# Recognition of L-threonylcarbamoyladenylate synthase by a helical minibinder

The starting design is a 75-residue minibinder that rests its third helix and the following loop against L-threonylcarbamoyladenylate synthase. All structures and outcomes here are computed rather than measured, and real binding may differ.

Target: MSERIDIGQRGVNPRHVDYIAGVLIRGGLIALPTDSGYALGWRASSRKAREQVIRIRQLDRNHHFTYSCRSLSDVGQLAQVGNTEHRLIRQATPGPFTFILPATRQVPRWAQQGKRRTIGVRIPDHDLVQALLDAMDEPILSSSLLLPEQDEEILDNEDLYDAVHGLVDLFVDAGYCPLEPTTLVDLTSQPPVVLRQGRGVIDF

Starting design: SELEYQAEYFELKAKLTKEERKEALKALTKEERKAKREYRYGDMSPYIPENRKKGLKALKKLIKAMKKELKASGQ

The predicted pose of the binder on its target:
Amino acid sequence: MSERIDIGQRGVNPRHVDYIAGVLIRGGLIALPTDSGYALGWRASSRKAREQVIRIRQLDRNHHFTYSCRSLSDVGQLAQVGNTEHRLIRQATPGPFTFILPATRQVPRWAQQGKRRTIGVRIPDHDLVQALLDAMDEPILSSSLLLPEQDEEILDNEDLYDAVHGLVDLFVDAGYCPLEPTTLVDLTSQPPVVLRQGRGVIDF
Amino acid sequence: SELEYQAEYFELKAKLTKEERKEALKALTKEERKAKREYRYGDMSPYIPENRKKGLKALKKLIKAMKKELKASGQ
């Protein structure tokens, strides 16, 4: 049975953050609000949670998830960031962007995409997520909450909780939080390429 | 291309019974919906979107052809 926390719309409650972080540290899978809609979130070291996300979303085992990072410092531990890319990311984040960059050696091979050994990273513009990443003191993996048996987005949170009930360890309920895709930018390309235009506006 | 999905359609019709084609249509329709949602909302869309768009376009045309055939034939 999935637990549910109603975090409301006001401020960030440190007790909620500590509880959510505890679930993640123990290797649990959560559904949480972000600046781009609800997402599944889990600690990168949790193979159990990663396998559950693959099952929930009916993904290929080659699917590559996004690291959610607190800051450019955290991004720099996971990804190779040149001076030009650093300025672009600094200008755009926190914000609704997913950046593709070459991985560092600190990233396990299964998390890297293809022959180019790339990863996706983001620095979300969301107070709860930022507080959670601070409490975790490490990036987490995240995946859009896309349920394969649903033809349309579930916007009513009672229905959304019912849909994830028994699939996640914790549903962090922030009310209405519809999917709004991130802008996906390939920073391994020279010049950078916008692969998918989402919410984020970026000019090179 | 038009020829790619037509060839695949004729192969399916030759190899499968009507009931098997109905099941294949359900599976392909589900795959199309998943691919469209993943492209729009997914974690990392392929950064070669032209190839992904061509594949999705071909799949969409195949599904349309199969729907037409199953509706018309009654088999």

Along binder helix 3, Lys30 and Glu38 form salt bridges with target Glu149 and Arg57, respectively, while the binder's Lys34 and Arg37 hydrogen-bond to the target backbone. Binder Tyr41 lies against target Leu146, Leu179 and Pro181.

In the loop, binder Asp43 pairs with target Arg57 and hydrogen-bonds to target His63, Ser143 and the Ser144 backbone. The binder's Met44 and Tyr47 both lean on target Ile100. Each trial mutates the current lead, initially this design.

## Trial 1: K30W + P49V

K30W + P49V is disfavored by the calculation, and the starting design remains the current lead. The variant cannot be placed reliably on the target. Tryptophan cannot reproduce the salt bridge from binder Lys30 to target Glu149. Binder Pro49, in helix 4, has no persistent target contact but may help set the local backbone shape, so either mutation could be responsible.

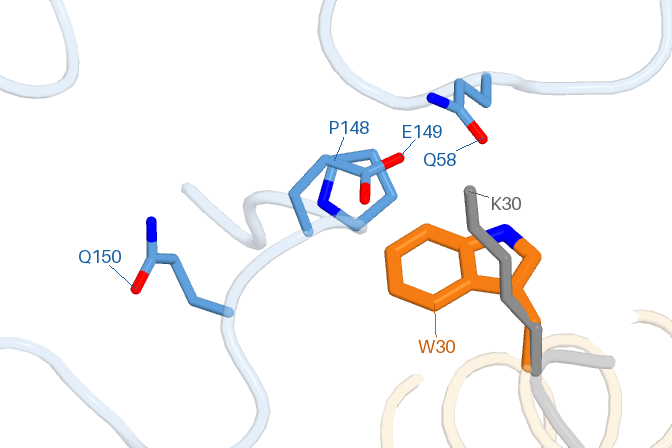
K30W laid onto the earlier pose, with the old side chain gray, the new one orange, and target Gln58, Pro148, Glu149 and Gln150 blue. Dashes in these pictures mark polar contacts in a single prediction; the text goes by what most predictions agree on, which may be fewer bonds.

## Trial 2: R40I + M44N

Predicted affinity is much higher with R40I + M44N, which becomes the current lead. In binder helix 3, Arg40 only grazes target Pro181 and Arg196, whereas Ile40 hydrogen-bonds to that arginine through its backbone. Removing a positive charge beside another plausibly eases the approach.

In the loop, binder Asn44 only brushes target Ile100, Ile119 and Gly120, where methionine sits snugly. Elsewhere, binder Leu3 meets target Arg196, and binder Arg21 pairs with target Glu152. Neither mutation can be credited alone.

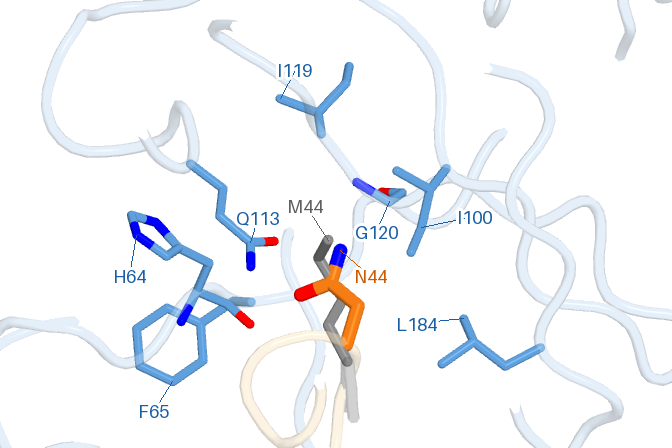
M44N among target His64, Ile100, Ile119, Gly120 and Leu184.

## Trial 3: R37F + Y47L

R37F + Y47L underperforms in silico and is not kept. Binder Arg37 bonds to the backbone of target Leu147 and Gln150 and pairs with target Asp151; phenylalanine instead rests against target Leu146, Gln150 and Glu152. Binder Leu47 keeps tyrosine's contact with target Leu195 and adds target His64 and Ile100. Binder Lys34 also loses its bond to target Gln58. The lost polar interactions may outweigh both the added packing and new hydrogen bonds from the loop.

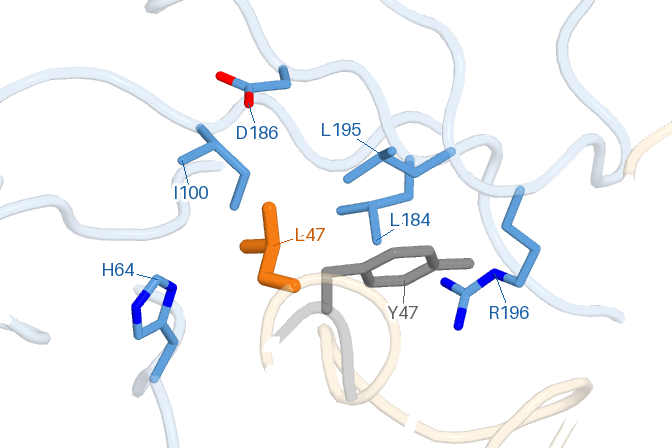
Y47L beside target His64, Ile100 and Leu195.

## Trial 4: R37L + S45Q

With R37L + S45Q, predicted affinity is essentially unchanged, so the current lead stays. Binder Leu37 trades polar bonds for packing, much as phenylalanine does. In the loop, binder Gln45 preserves serine's hydrogen bond to target His63 and also lies against that residue. The binder's Lys13 and Tyr41 pick up target Glu153. Gains and losses seem to balance.

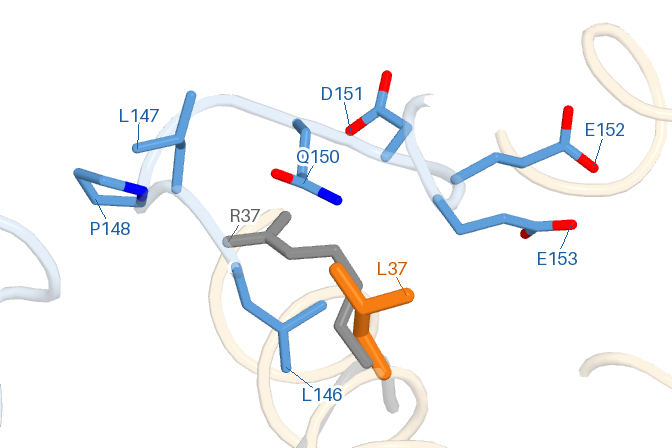
R37L with target Leu146, Gln150, Asp151 and Glu152.

## Trial 5: F10R + Y47A

F10R + Y47A is predicted to stabilize the complex, and both mutations join R40I + M44N in the current lead. On binder helix 1, Phe10 hardly reaches target Pro181, but the long, polar Arg10 donates a hydrogen bond to the backbone of target Gln197. The small binder Ala47 settles against target Ile100, replacing tyrosine's contact with target Leu195.

The binder's Tyr9 and Lys18 now engage target Glu152 and Glu153, respectively, while its Arg21 and Lys30 lose their salt bridges. The benefit may come from this wider adjustment, and it cannot be divided between the mutations.

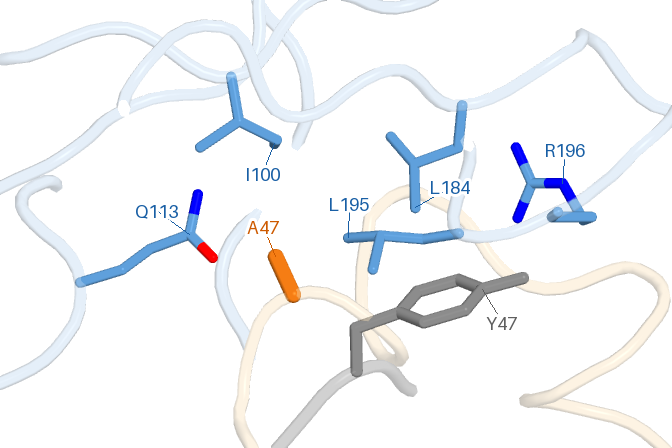
Y47A near target Ile100, Leu184 and Leu195.

## Trial 6: Y9W + D43L

The Y9W + D43L variant is expected to be a far weaker binder and is set aside. Leucine resembles binder Asp43 in shape but cannot make its salt bridge to target Arg57 or its side-chain hydrogen bonds. It merely skims target His64, Leu184 and Arg196.

The binder shifts, with its Trp9 engaging target Glu153 instead of Glu152, and its Gln6 and Arg10 losing bonds to the target backbone. Loss of the aspartate network is a plausible cause, though the larger ring on helix 1 may contribute.

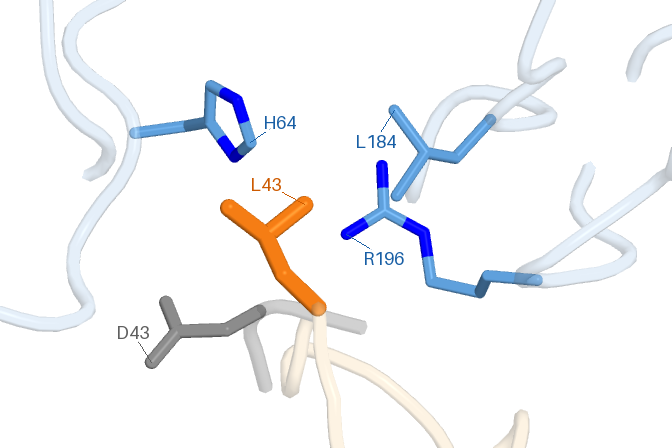
D43L with target His64, Leu184 and Arg196, the old binder laid onto the new pose.

## Trial 7: R21L + D43P

The calculation strongly disfavors R21L + D43P, leaving the current lead in place. No dependable binding geometry emerges. Proline removes the carboxylate of binder Asp43 and restricts the loop backbone. Binder Arg21, on helix 2, has only marginal contact with target Glu152, so the loop mutation is the likelier cause, although it is not isolated.

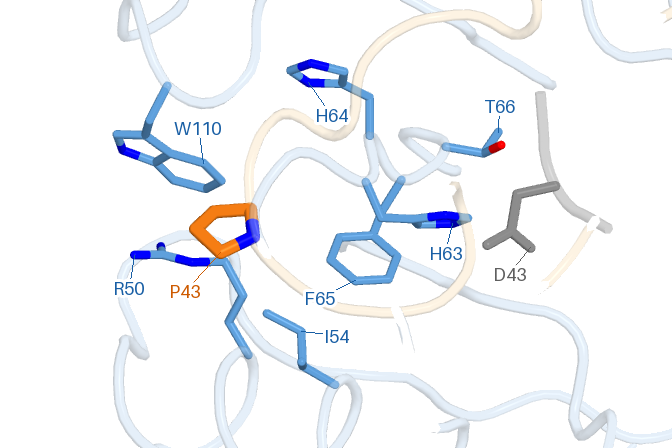
D43P laid onto the earlier pose, near target His63, His64, Phe65 and Thr66.

## Trial 8: D43W + N44M

D43W + N44M performs about as well as the current lead in silico and is not adopted. Binder Trp43 gives up the salt bridge but spreads over a broad surface that includes target Ala39, Thr66, Arg122 and Ser142 through Ser144. Its backbone bonds to target Thr98 and Ser144. Binder Met44 covers target His64, Ile100, Ile119 and Gly120, whereas asparagine in the current lead contacts target Ile100 and Leu184. Extensive packing apparently can stand in for the aspartate network, at least in this pairing.

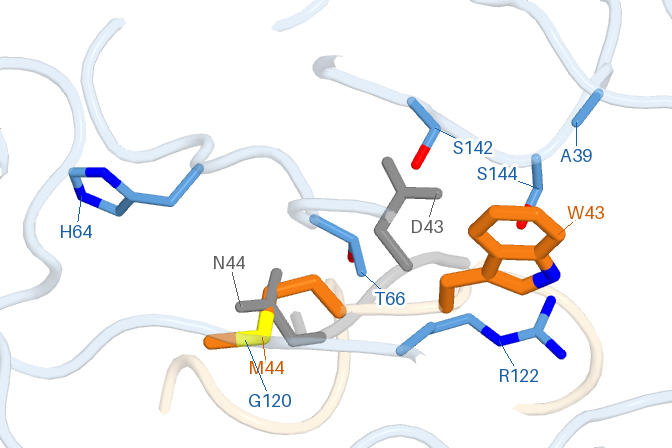
D43W + N44M with target Ala39, His64, Thr66, Gly120, Arg122 and Ser144.

## Trial 9: R21K + D43H

Predicted affinity is much lower for R21K + D43H, and the pair is dropped. Binder His43 nestles against target Thr66 and Ser142 through Ser144, hydrogen-bonding to the last, but does not pair with target Arg57. It may fall short by offering neither aspartate's charge nor tryptophan's surface. Binder Lys21 bonds to the backbone of target Glu153, and binder Tyr9 moves there from target Glu152, a rearrangement that may also matter.

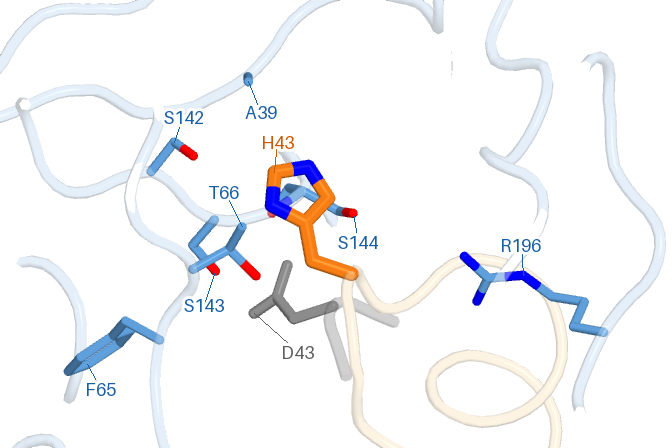
D43H beside target Thr66, Ser142, Ser143 and Ser144.

## Trial 10: Y5L + Y41K

Y5L + Y41K is predicted to destabilize the complex severely, so the current lead stands. The variant's placement is uncertain. Binder Tyr5, on helix 1, makes no lasting target contact, while binder Tyr41 covers target Leu146, Leu179 and Pro181. A flexible, charged lysine is probably a poor substitute for an aromatic ring on this nonpolar patch.

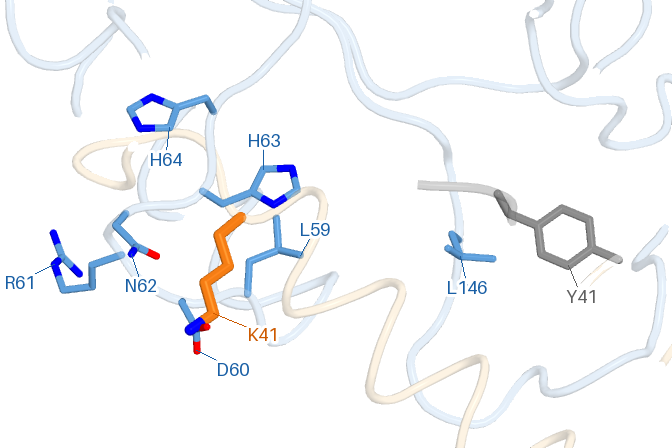
Y41K laid onto the earlier pose, with target Leu59, Asp60, His63 and Leu146.

## Trial 11: R10D + N44M

R10D + N44M is expected to give a weaker binder and is not carried forward. The short, acidic Asp10 on the binder cannot donate arginine's hydrogen bond to the backbone of target Gln197 and finds no steady partner. The binder's Gln6 and Tyr9 also let go of target Leu195 and Glu152. Binder Met44 regains contact with target Ile119 and Gly120, so the loosening of helix 1 seems the more likely explanation.

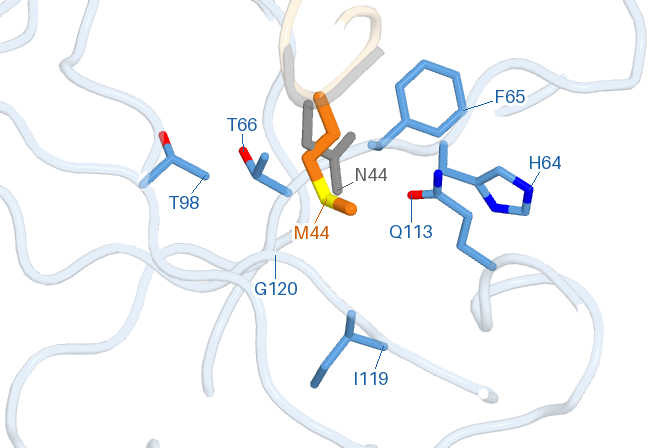
N44M among target Thr66, Ile119 and Gly120.

## Trial 12: Y9I + R37L

Y9I + R37L underperforms by a wide margin in silico and is discarded. With no trustworthy pose, only the old contacts offer clues. Isoleucine lacks the hydroxyl that lets binder Tyr9 bond to target Glu152, and leucine lacks the donor groups of binder Arg37, which bonds to the backbone of target Pro148. R37L is tolerated in trial 4, which points toward Y9I, although both the lead and the partner mutation differ there.

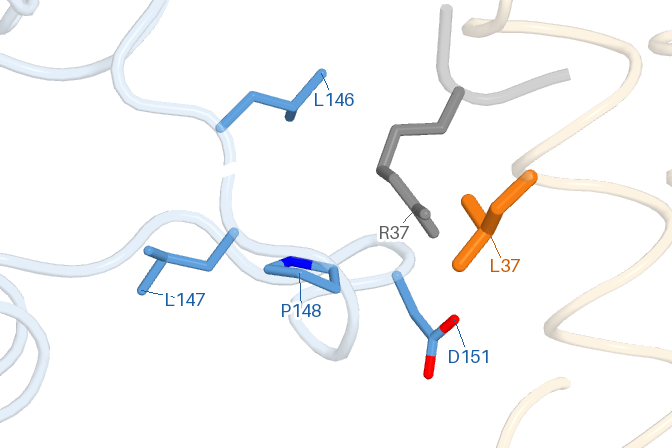
R37L laid onto the earlier pose, beside target Leu146, Leu147, Pro148 and Asp151.

## Trial 13: R10L + R21K

For R10L + R21K, predicted affinity falls sharply, and the current lead is retained. The calculation finds no convincing arrangement. Leucine cannot make the bond from binder Arg10 to target Gln197, while lysine preserves the charge of binder Arg21. The contacts do not explain so large a loss, since earlier leads manage with nonpolar phenylalanine at position 10.

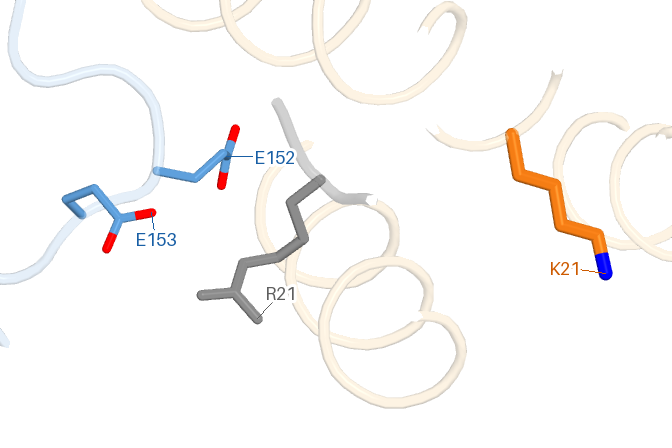
R21K laid onto the earlier pose, with target Glu152 and Glu153.

## Trial 14: R33E + I40R

R33E + I40R is heavily disfavored by the calculation, and neither mutation is kept. Both helix 3 positions touch the target only lightly in the current lead, and the variant has no reliable pose. Charge repulsion is a possible explanation: binder Glu33 would lie near target Asp151, and binder Arg40 would restore a positive charge near target Arg196.

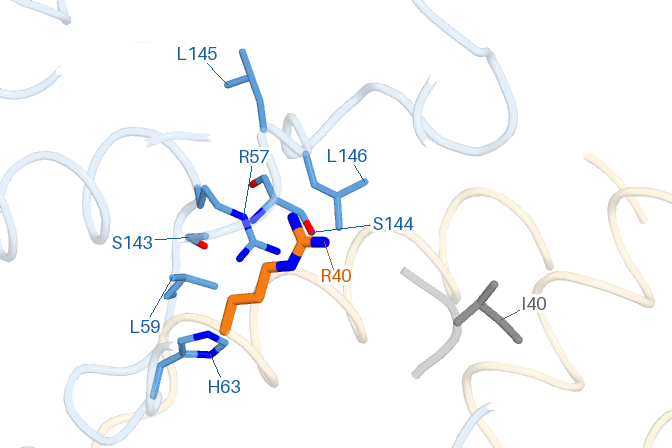
I40R laid onto the earlier pose, with target Arg57, His63, Ser144 and Leu146.

## Trial 15: Q6E + E38D

Q6E + E38D is predicted to destabilize the complex greatly, leaving the current lead unchanged. Binder Gln6 hydrogen-bonds to the backbone of target Leu195 and Gln197; glutamate, lacking the amide donor, simply rests against the latter. Binder Asp38 keeps glutamate's charge but loses the salt bridge to target Arg57, presumably because it is shorter. The binder shifts and sheds contacts with target Glu152 and Glu153.

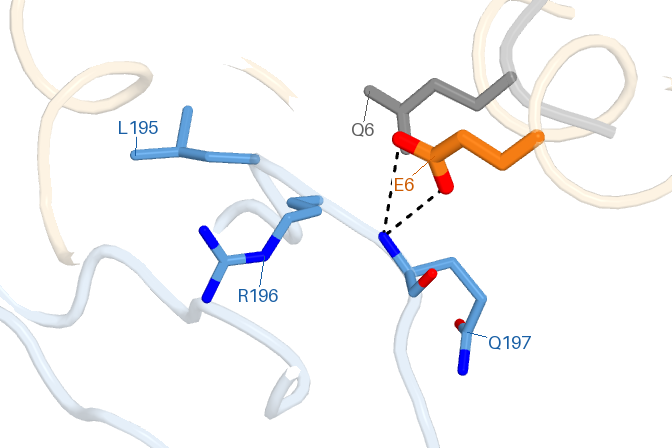
Q6E beside target Leu195, Arg196 and Gln197.

## The resulting design

The best design carries F10R + R40I + M44N + Y47A. Its predicted affinity is far higher than that of the starting design, and its interface is modelled with confidence.

Final sequence: SELEYQAEYRELKAKLTKEERKEALKALTKEERKAKREYIYGDNSPAIPENRKKGLKALKKLIKAMKKELKASGQ

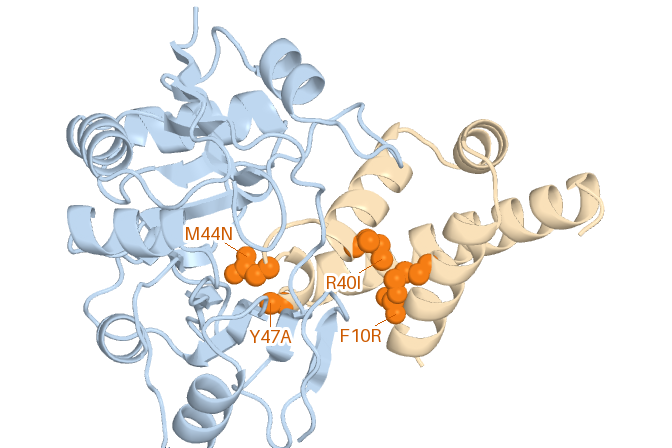
The whole final complex, with the target pale blue, the binder pale orange and the side chains changed by F10R + R40I + M44N + Y47A as orange spheres.

## What this target wants from a binder

The predictions favor an interface centered on binder helix 3 and its loop. An aromatic Tyr41 covers the target's Leu146, Leu179 and Pro181, while the binder's acidic Glu38 and Asp43 converge on target Arg57. Aspartate also suits target His63 and Ser143. Of its replacements tried, only tryptophan, accompanied by binder Met44, holds level. Around this core, the favored binder has uncharged Ile40 and Asn44 and a small Ala47.

On binder helix 1, the calculations favor hydrogen-bond donors: Gln6 and Arg10 for the target backbone at Leu195 and Gln197, and Tyr9 for target Glu152. The binder's Lys13 and Lys36 complement that same glutamate with positive charge.

The disfavored binders include those with acids at positions 6, 10 or 33, positive charges at 40 or 41, a shortened acid at 38, a replaced Tyr9, or leucine, proline or histidine at 43. Because every mutation comes with a partner, these single-position preferences remain inferences. Together they suggest that matching charge, reach and hydrogen bonding matters more to predicted affinity than simply adding nonpolar contact.